Antibody variants against a DUF2197 domain-containing protein

The antibody Fv covers a largely helical surface of a DUF2197 domain-containing protein from Bacillota. Leucine and phenylalanine side chains lie there among arginines and histidines, and a short loop between helices runs through the site. All structures and binding outcomes described here come from computation, and none has been measured.

Target sequence: MNECCFECNKKLEGDEIAIYRRLVNRGATKYLCIDCLSKHFRCTRTLILERIEHFKEIGCTLFCK

Starting antibody: VH: EVQLVESGGGLVKPGGSLRLSCAASGFTFSDGPSHWVRQTPEKRLEWVATISYDSNEKYFPDSVKGRFTISRDNAKNSLYLQMNSLRAEDTAVYYCARINHLNLEDLTTGFDVWGQGTTVTVSS VL: DIVMTQTPLSLSVTPGQPASISCKSSQRLYPRIYHIFFNWYLQKPGQSPQLLIYFASRRASGVPDRFSGSGSGTDFTLKISRVEAEDVGVYYCMQDLDYPITFGGGTKVEIK

Folding the sequences together gives this model.
């Protein structure tokens, strides 16, 4: 699916959609990119990337390998 | 363990200055913003300052804006509050606090770690 | 500024009985990305504040399930299903939606 960030219109990658669904709302149909998401939670981009890698390591099926 | 330890409090006359320090340990200090919150003698909690992880954004309430500055040294895991032109109403216990970001499984928020506080008394 | 008003200012509870604390905001606290940036803290005697509830209803790590938070808009409630001696202290609500970050005035809970 070709999805875009709800706030900045940046084209989203699969892991960005996956982390939004995992951390914010499993049933979401609108998503934020990593940059916009990190702004809302006042955290670093790196922290969100680390969470993505964590979920891939433990085998979460929302994320592509 | 996750800890925040404040220091630098003391007795100062109105118009004076103090610099508070907060040492962080047990977590990756550079991953998120840091905060100062004070508790007045009347036990009211007041937010005092916020600094982003990279120091590029700093926020203050009107009561201290222009008199207080906030800084951090990520290499030393340290947070600072420079307080100038102190007034009697700045008398409080000053806490440093962090936002709860350490849960790998869930999105979280709230000030989950507070230091023990350092007391600032502004009196003639 | 968003003013947070707590009621009651104090309450005295028989051990084992429920307690309820209200916090009202001067403006609606709209959800940001499905979450309401509203928190509850407990400050036990002689201690620093500790986080109890974040996102209005989520218990922080280590907080017993007898604590529950609810609410939306301007009206928020903290409930303790059965008060224990260790629950004594001052409870504060806080909003972190907009700067300045603001706290409620506190509710002192005592055992009678």
């Amino acid at each position: 699916m070709n999805e875009c960030c709800f706030e900045c219109n940046k084209k989203l990658e699969g892991d960005e959609i996956a982390i939004y669904r995992r951390l914010v709302n499993r049933g979401a149909t609108k998503y934020l990119c990593i940059d916009c998401l990190s702004k809302h939670f006042r955290c670093t981009r790196t922290l969100i990337l680390e969470r993505i890698e964590h979920f891939k390591e433990i085998g979460c099926t929302l994320f592509c390998k | 363990e996750v800890q925040l330890v404040e220091s630098g409090g003391g007795l100062v006359k109105p118009g004076g200055s103090l610099r508070l320090s907060c040492a962080a340990s047990g977590f990756t200090f550079s991953d998120g913003p840091s905060h100062w919150v004070r508790q007045t003698p009347e036990k009211r909690l007041e937010w005092v300052a916020t600094i982003s992880y990279d120091s590029n954004e700093k926020y203050f309430p009107d009561s201290v804006k222009g008199r207080f500055t906030i800084s951090r040294d990520n290499a030393k895991n340290s947070l600072y509050l420079q307080m100038n032109s102190l007034r009697a109403e700045d008398t409080a216990v000053y806490y440093c606090a962090r936002i709860n970001h350490l849960n790998l499984e869930d999105l979280t928020t709230g000030f989950d770690v507070w230091g023990q506080g350092t007391t600032v008394t502004v009196s003639s | 500024d968003i003013v947070m008003t707590q009621t009651p200012l104090s309450l005295s509870v028989t051990p084992g009985q429920p307690a309820s604390i209200s916090c009202k905001s001067s403006q609606r606290l709209y959800p940001r990305i499905y979450h309401i940036f509203f928190n509850w803290y407990l400050q036990k005697p002689g201690q620093s504040p500790q986080l109890l509830i974040y996102f209005a209803s989520r218990r922080a790590s280590g907080v017993p399930d007898r604590f529950s938070g609810s609410g939306s808009g301007t009206d928020f409630t903290l409930k303790i299903s059965r008060v224990e001696a260790e629950d004594v202290g001052v409870y504060y609500c806080m909003q972190d939606l907009d700067y300045p970050i603001t706290f409620g005035g506190g509710t002192k809970v005592e055992i009678k």

Residues are numbered sequentially along each chain, not by an antibody scheme. At the start, heavy-chain CDR-H1 and CDR-H2 meet the target loop from R42 to T44, while CDR-H3 reaches across target R22, L23, F41, R51 and H54. Light-chain CDR-L1 covers target V24, N25, H40 and F41, and CDR-L3 meets target R42. Each round is compared with the parent sequence, the best design up to that point.

Round 1 combines heavy-chain G32R with light-chain Y34G, and predicted binding is weaker. In the parent sequence, the glycine grazes target R42 and the tyrosine rests on target V24 and N25. The variant cannot be placed reliably, so repulsion between the new arginine and target R42 is only a possible cause. Neither change is kept.

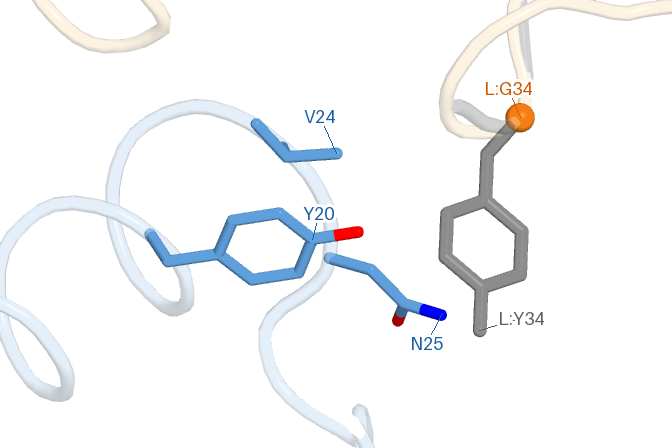
Light-chain Y34G, overlaid on the parent pose near target Y20, V24 and N25, with the old side chain gray, the new one orange and target residues blue. These views use one predicted model apiece and draw its polar contacts as dashes; only those that persist from model to model count as bonds in the text.

Round 2, with light-chain R32T and Y99E, scores below the parent sequence. The original arginine lies against target H40, close to the like charge of target R42, and the tyrosine leans on R42. Removing a positive charge and adding a negative one looks sensible beside an arginine, but the lost packing may matter more. No dependable pose is available to check this.

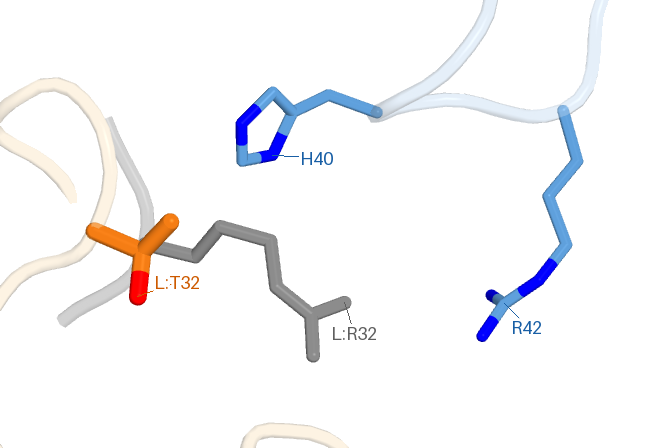
Light-chain R32T beside target H40 and R42.

In round 3, light-chain I33S and Y34G leave predicted binding about the same. Serine retains isoleucine's contacts with target V24 and F41, loses target L32 and hydrogen-bonds to target H40. Glycine gives up nearly all of the tyrosine's packing. Elsewhere, light-chain H35 gains a hydrogen bond to the target L23 backbone, while the heavy chain loses polar contacts with target R22, F41 and T44. Gains and losses may cancel, and the parent sequence stays.

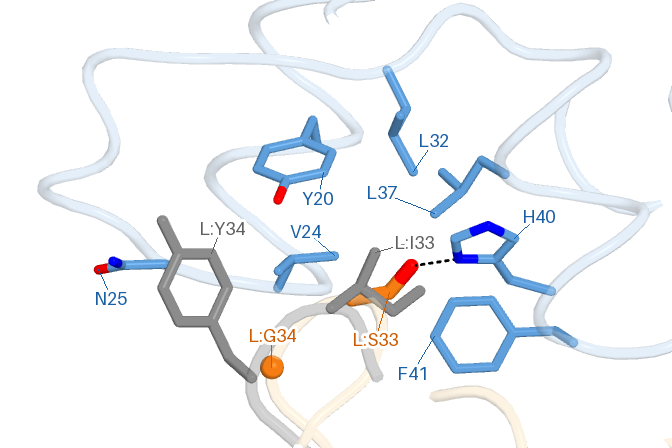
Light-chain I33S and Y34G among target V24, N25, L32, H40 and F41.

Round 4 introduces light-chain I33L and H35Y, and the modelled interaction gets stronger. Leucine still covers target V24, H40 and F41, though not L32. Where histidine lay against target F41, tyrosine hydrogen-bonds to the target L23 backbone. Its longer reach plausibly offsets some lost packing, including that of light-chain F37 on target F41, but this round cannot separate the changes. Both are carried forward.

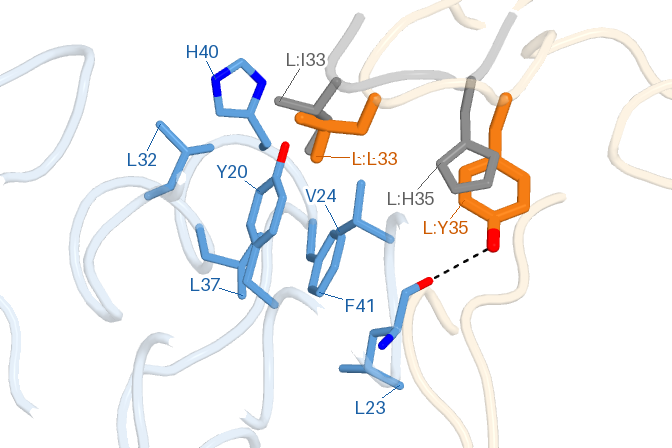
Light-chain I33L and H35Y with target L23, V24, L32, H40 and F41.

The pairing of heavy-chain N103D and light-chain L97D in round 5 is predicted to diminish binding. The asparagine bonds to target R51 through its backbone, and the leucine only brushes target R42. Aspartates might seem to suit both arginines, but the variant has no trustworthy pose, and the old contacts do not explain the decline.

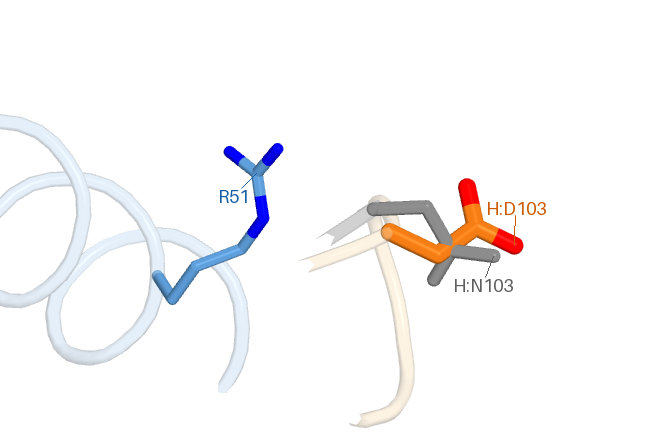
Heavy-chain N103D next to target R51.

With heavy-chain L102I and L107W in round 6, the modelled interaction gets weaker. Heavy-chain L102 nestles among target L23, L47, I48 and R51, whereas isoleucine exchanges L23 and I48 for F41. Tryptophan keeps the other leucine's contact with target F41 but also loses L23. This hydrophobic patch seems to suit leucine's shape better than an earlier branch or a bulky ring, and both leucines stay.

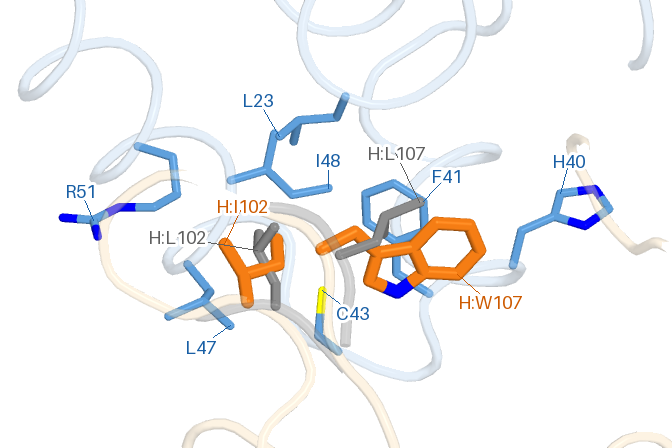
Heavy-chain L102I and L107W among target L23, F41, L47, I48 and R51.

Round 7 tests heavy-chain L107A with light-chain Y35I, and predicted binding is much weaker. Alanine is probably too short to span target L23 and F41 as leucine does, and isoleucine has no hydroxyl to offer the target L23 backbone. Both chains may therefore lose their hold on the same patch, although the variant's placement is too uncertain to show it.

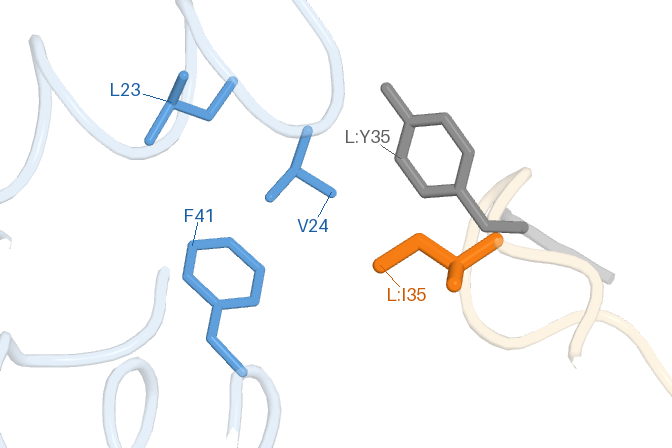
Light-chain Y35I, overlaid on the parent pose near target L23, V24 and F41.

Heavy-chain P33Q and light-chain F37W, in round 8, are predicted to boost binding. Proline simply rests against target R42. Glutamine keeps that contact and adds both side-chain and backbone-to-backbone hydrogen bonds, the latter plausibly because it has the backbone NH that proline lacks. The larger tryptophan reaches target F41 and R42, where phenylalanine had no steady contact. Either change could contribute, and both enter the parent sequence.

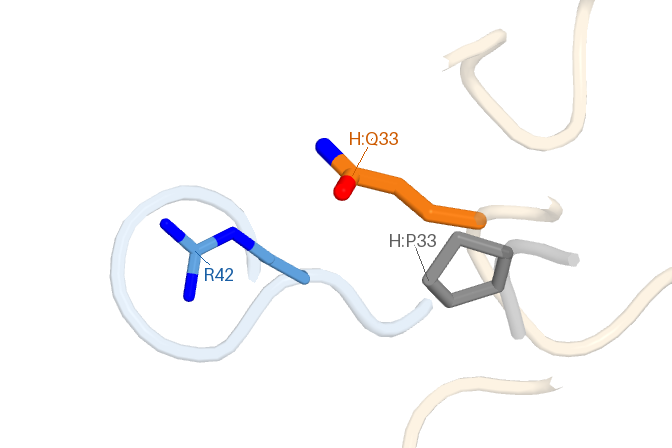
Heavy-chain P33Q beside target R42.

Round 9 makes heavy-chain D106Y and light-chain Y35H, and the variant scores below the parent sequence. Aspartate's salt bridge with target R22 gives way to a tyrosine that merely skims target R22 and L23. Histidine remains on target F41 but lacks the bond to the L23 backbone. Either missing polar contact could account for the drop.

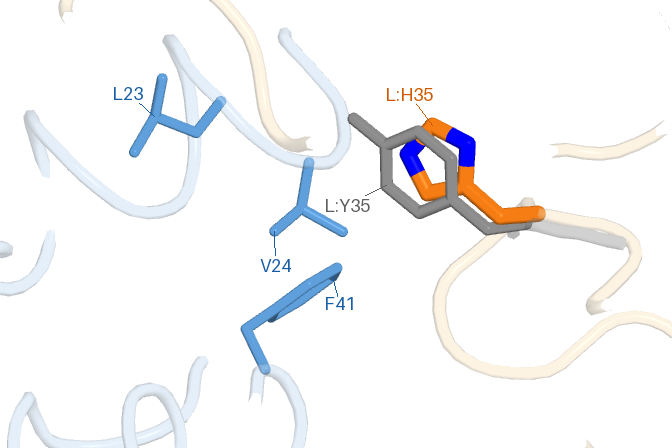
Light-chain Y35H with target L23, V24 and F41.

Round 10 pairs heavy-chain D112T with the same light-chain Y35H, and predicted binding is weaker. Neither residue at heavy-chain 112 contacts the target steadily, while histidine here loses both the target L23 bond and the F41 packing. This points more directly to the value of light-chain Y35, though an indirect effect of D112T on CDR-H3 remains possible.

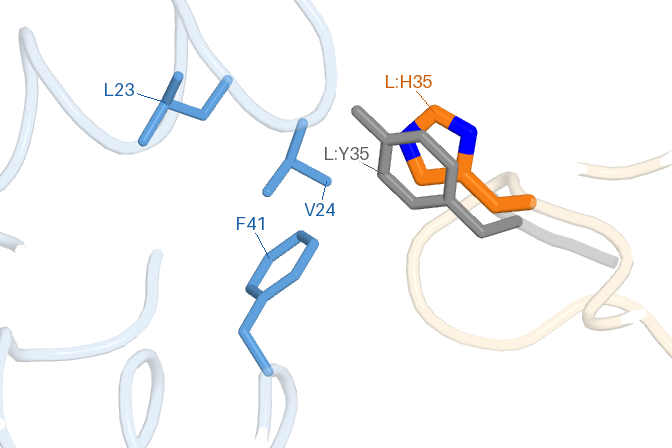
Target L23, V24 and F41 around light-chain Y35H.

In round 11, heavy-chain Q33Y and E105M score above the parent sequence. Tyrosine drops glutamine's side-chain bond to target R42 but preserves the backbone bond and packing. Methionine gives up glutamate's salt bridge and backbone bond to target R22 and its contacts with target H54, keeping F55 and reaching I58. Heavy-chain D106 also trades its salt bridge with target R22 for a backbone bond to target R51. The result suggests that hydrophobic contact on this helix can replace charge pairing, although the tyrosine may share the credit. Both changes are kept.

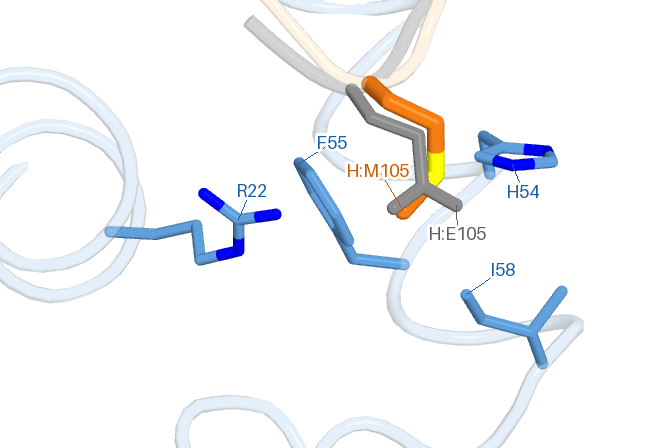
Heavy-chain E105M among target R22, H54, F55 and I58.

Round 12 brings heavy-chain D106Q and light-chain W37L, and the modelled interaction gets far weaker. Glutamine loses the backbone bond to target R51 and hardly reaches target L23, while leucine falls short of target F41, which tryptophan covered. Heavy-chain H101 also loses its bond to target R51. A shifted CDR-H3 and the missing aromatic surface are both plausible causes.

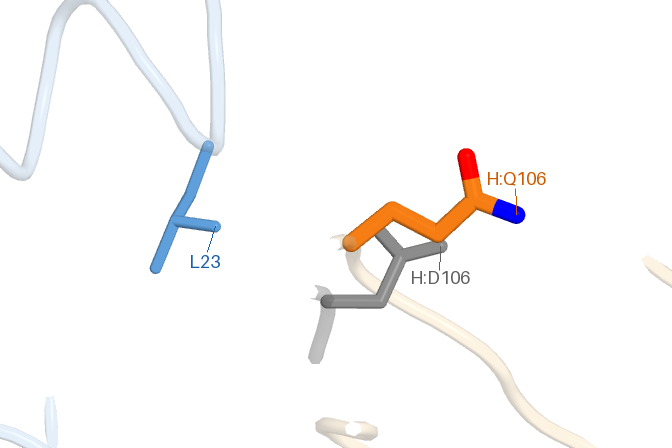
Heavy-chain D106Q near target L23.

For round 13, heavy-chain D31N with light-chain Y35N is predicted to diminish binding. The heavy-chain asparagine preserves aspartate's hydrogen bonds to target T44 and its contact with target L47. The light-chain asparagine makes no lasting contact where tyrosine engaged target L23 and F41, so it is the likelier cause, though CDR-H3 also loses backbone bonds to target R51.

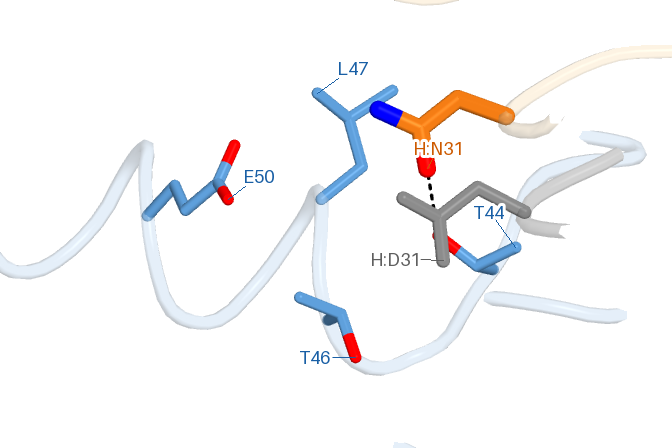
Heavy-chain D31N with target T44, T46, L47 and E50.

Round 14, with heavy-chain S30T and Y53L, scores about level with the parent sequence. Serine only grazes target T44, and threonine has no steady contact. Leucine keeps tyrosine's packing on target T44 but not C43. Heavy-chain D31 loses its backbone bond to target T44, and light-chain D96 its salt bridge with target R42. The contacts do not explain why this costs so little. Neither change is adopted.

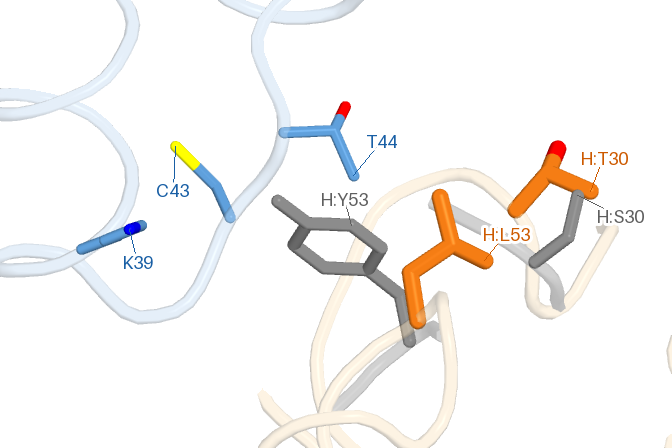
Heavy-chain Y53L and S30T near target K39, C43 and T44.

In round 15, heavy-chain Y33P and T108S make predicted binding much weaker. In the parent sequence, the tyrosine lies against target R42 and bonds to its backbone, whereas the threonine scarcely meets target F41. No reliable pose emerges, but proline's inability to donate a backbone hydrogen bond would fit the results with glutamine and tyrosine.

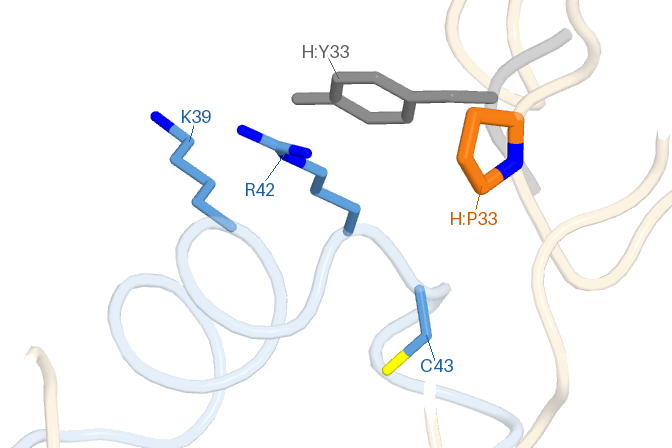
Heavy-chain Y33P with target K39, R42 and C43.

The best design overall comes from round 11, and its predicted binding is far stronger than that of the starting antibody. It carries heavy-chain P33Y and E105M with light-chain I33L, H35Y and F37W, and its interface is modelled with confidence.

Final antibody: VH: EVQLVESGGGLVKPGGSLRLSCAASGFTFSDGYSHWVRQTPEKRLEWVATISYDSNEKYFPDSVKGRFTISRDNAKNSLYLQMNSLRAEDTAVYYCARINHLNLMDLTTGFDVWGQGTTVTVSS VL: DIVMTQTPLSLSVTPGQPASISCKSSQRLYPRLYYIWFNWYLQKPGQSPQLLIYFASRRASGVPDRFSGSGSGTDFTLKISRVEAEDVGVYYCMQDLDYPITFGGGTKVEIK

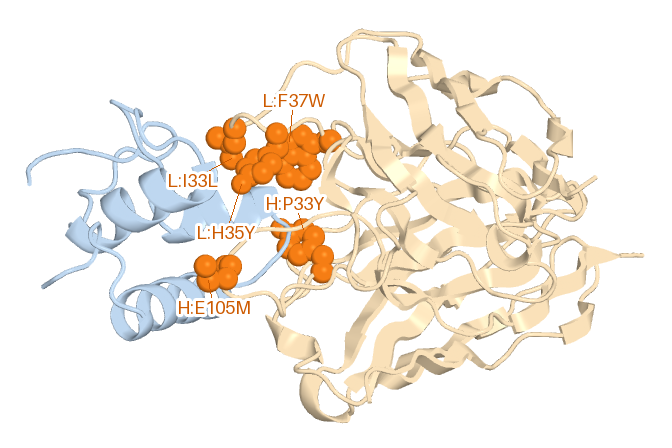
The whole final complex, with the target pale blue, the antibody pale orange and side chains that differ from the start as orange spheres.

Since the changes come in pairs, preferences at single positions remain inferences. The predictions favor a binder that surrounds target L23 and F41, using leucines at heavy-chain 102 and 107, tryptophan at light-chain 37, and a tyrosine at light-chain 35 that reaches the target backbone. At target R42, they favor a backbone hydrogen bond from heavy-chain 33, which glutamine and tyrosine both supply. Along the following helix, they favor heavy-chain M105 against target F55 and I58, with heavy-chain H101, N103 and D106 holding target R51 through their backbones. They disfavor proline at heavy-chain 33, smaller side chains at light-chain 35 and 37, and acidic residues added merely because a target arginine is nearby.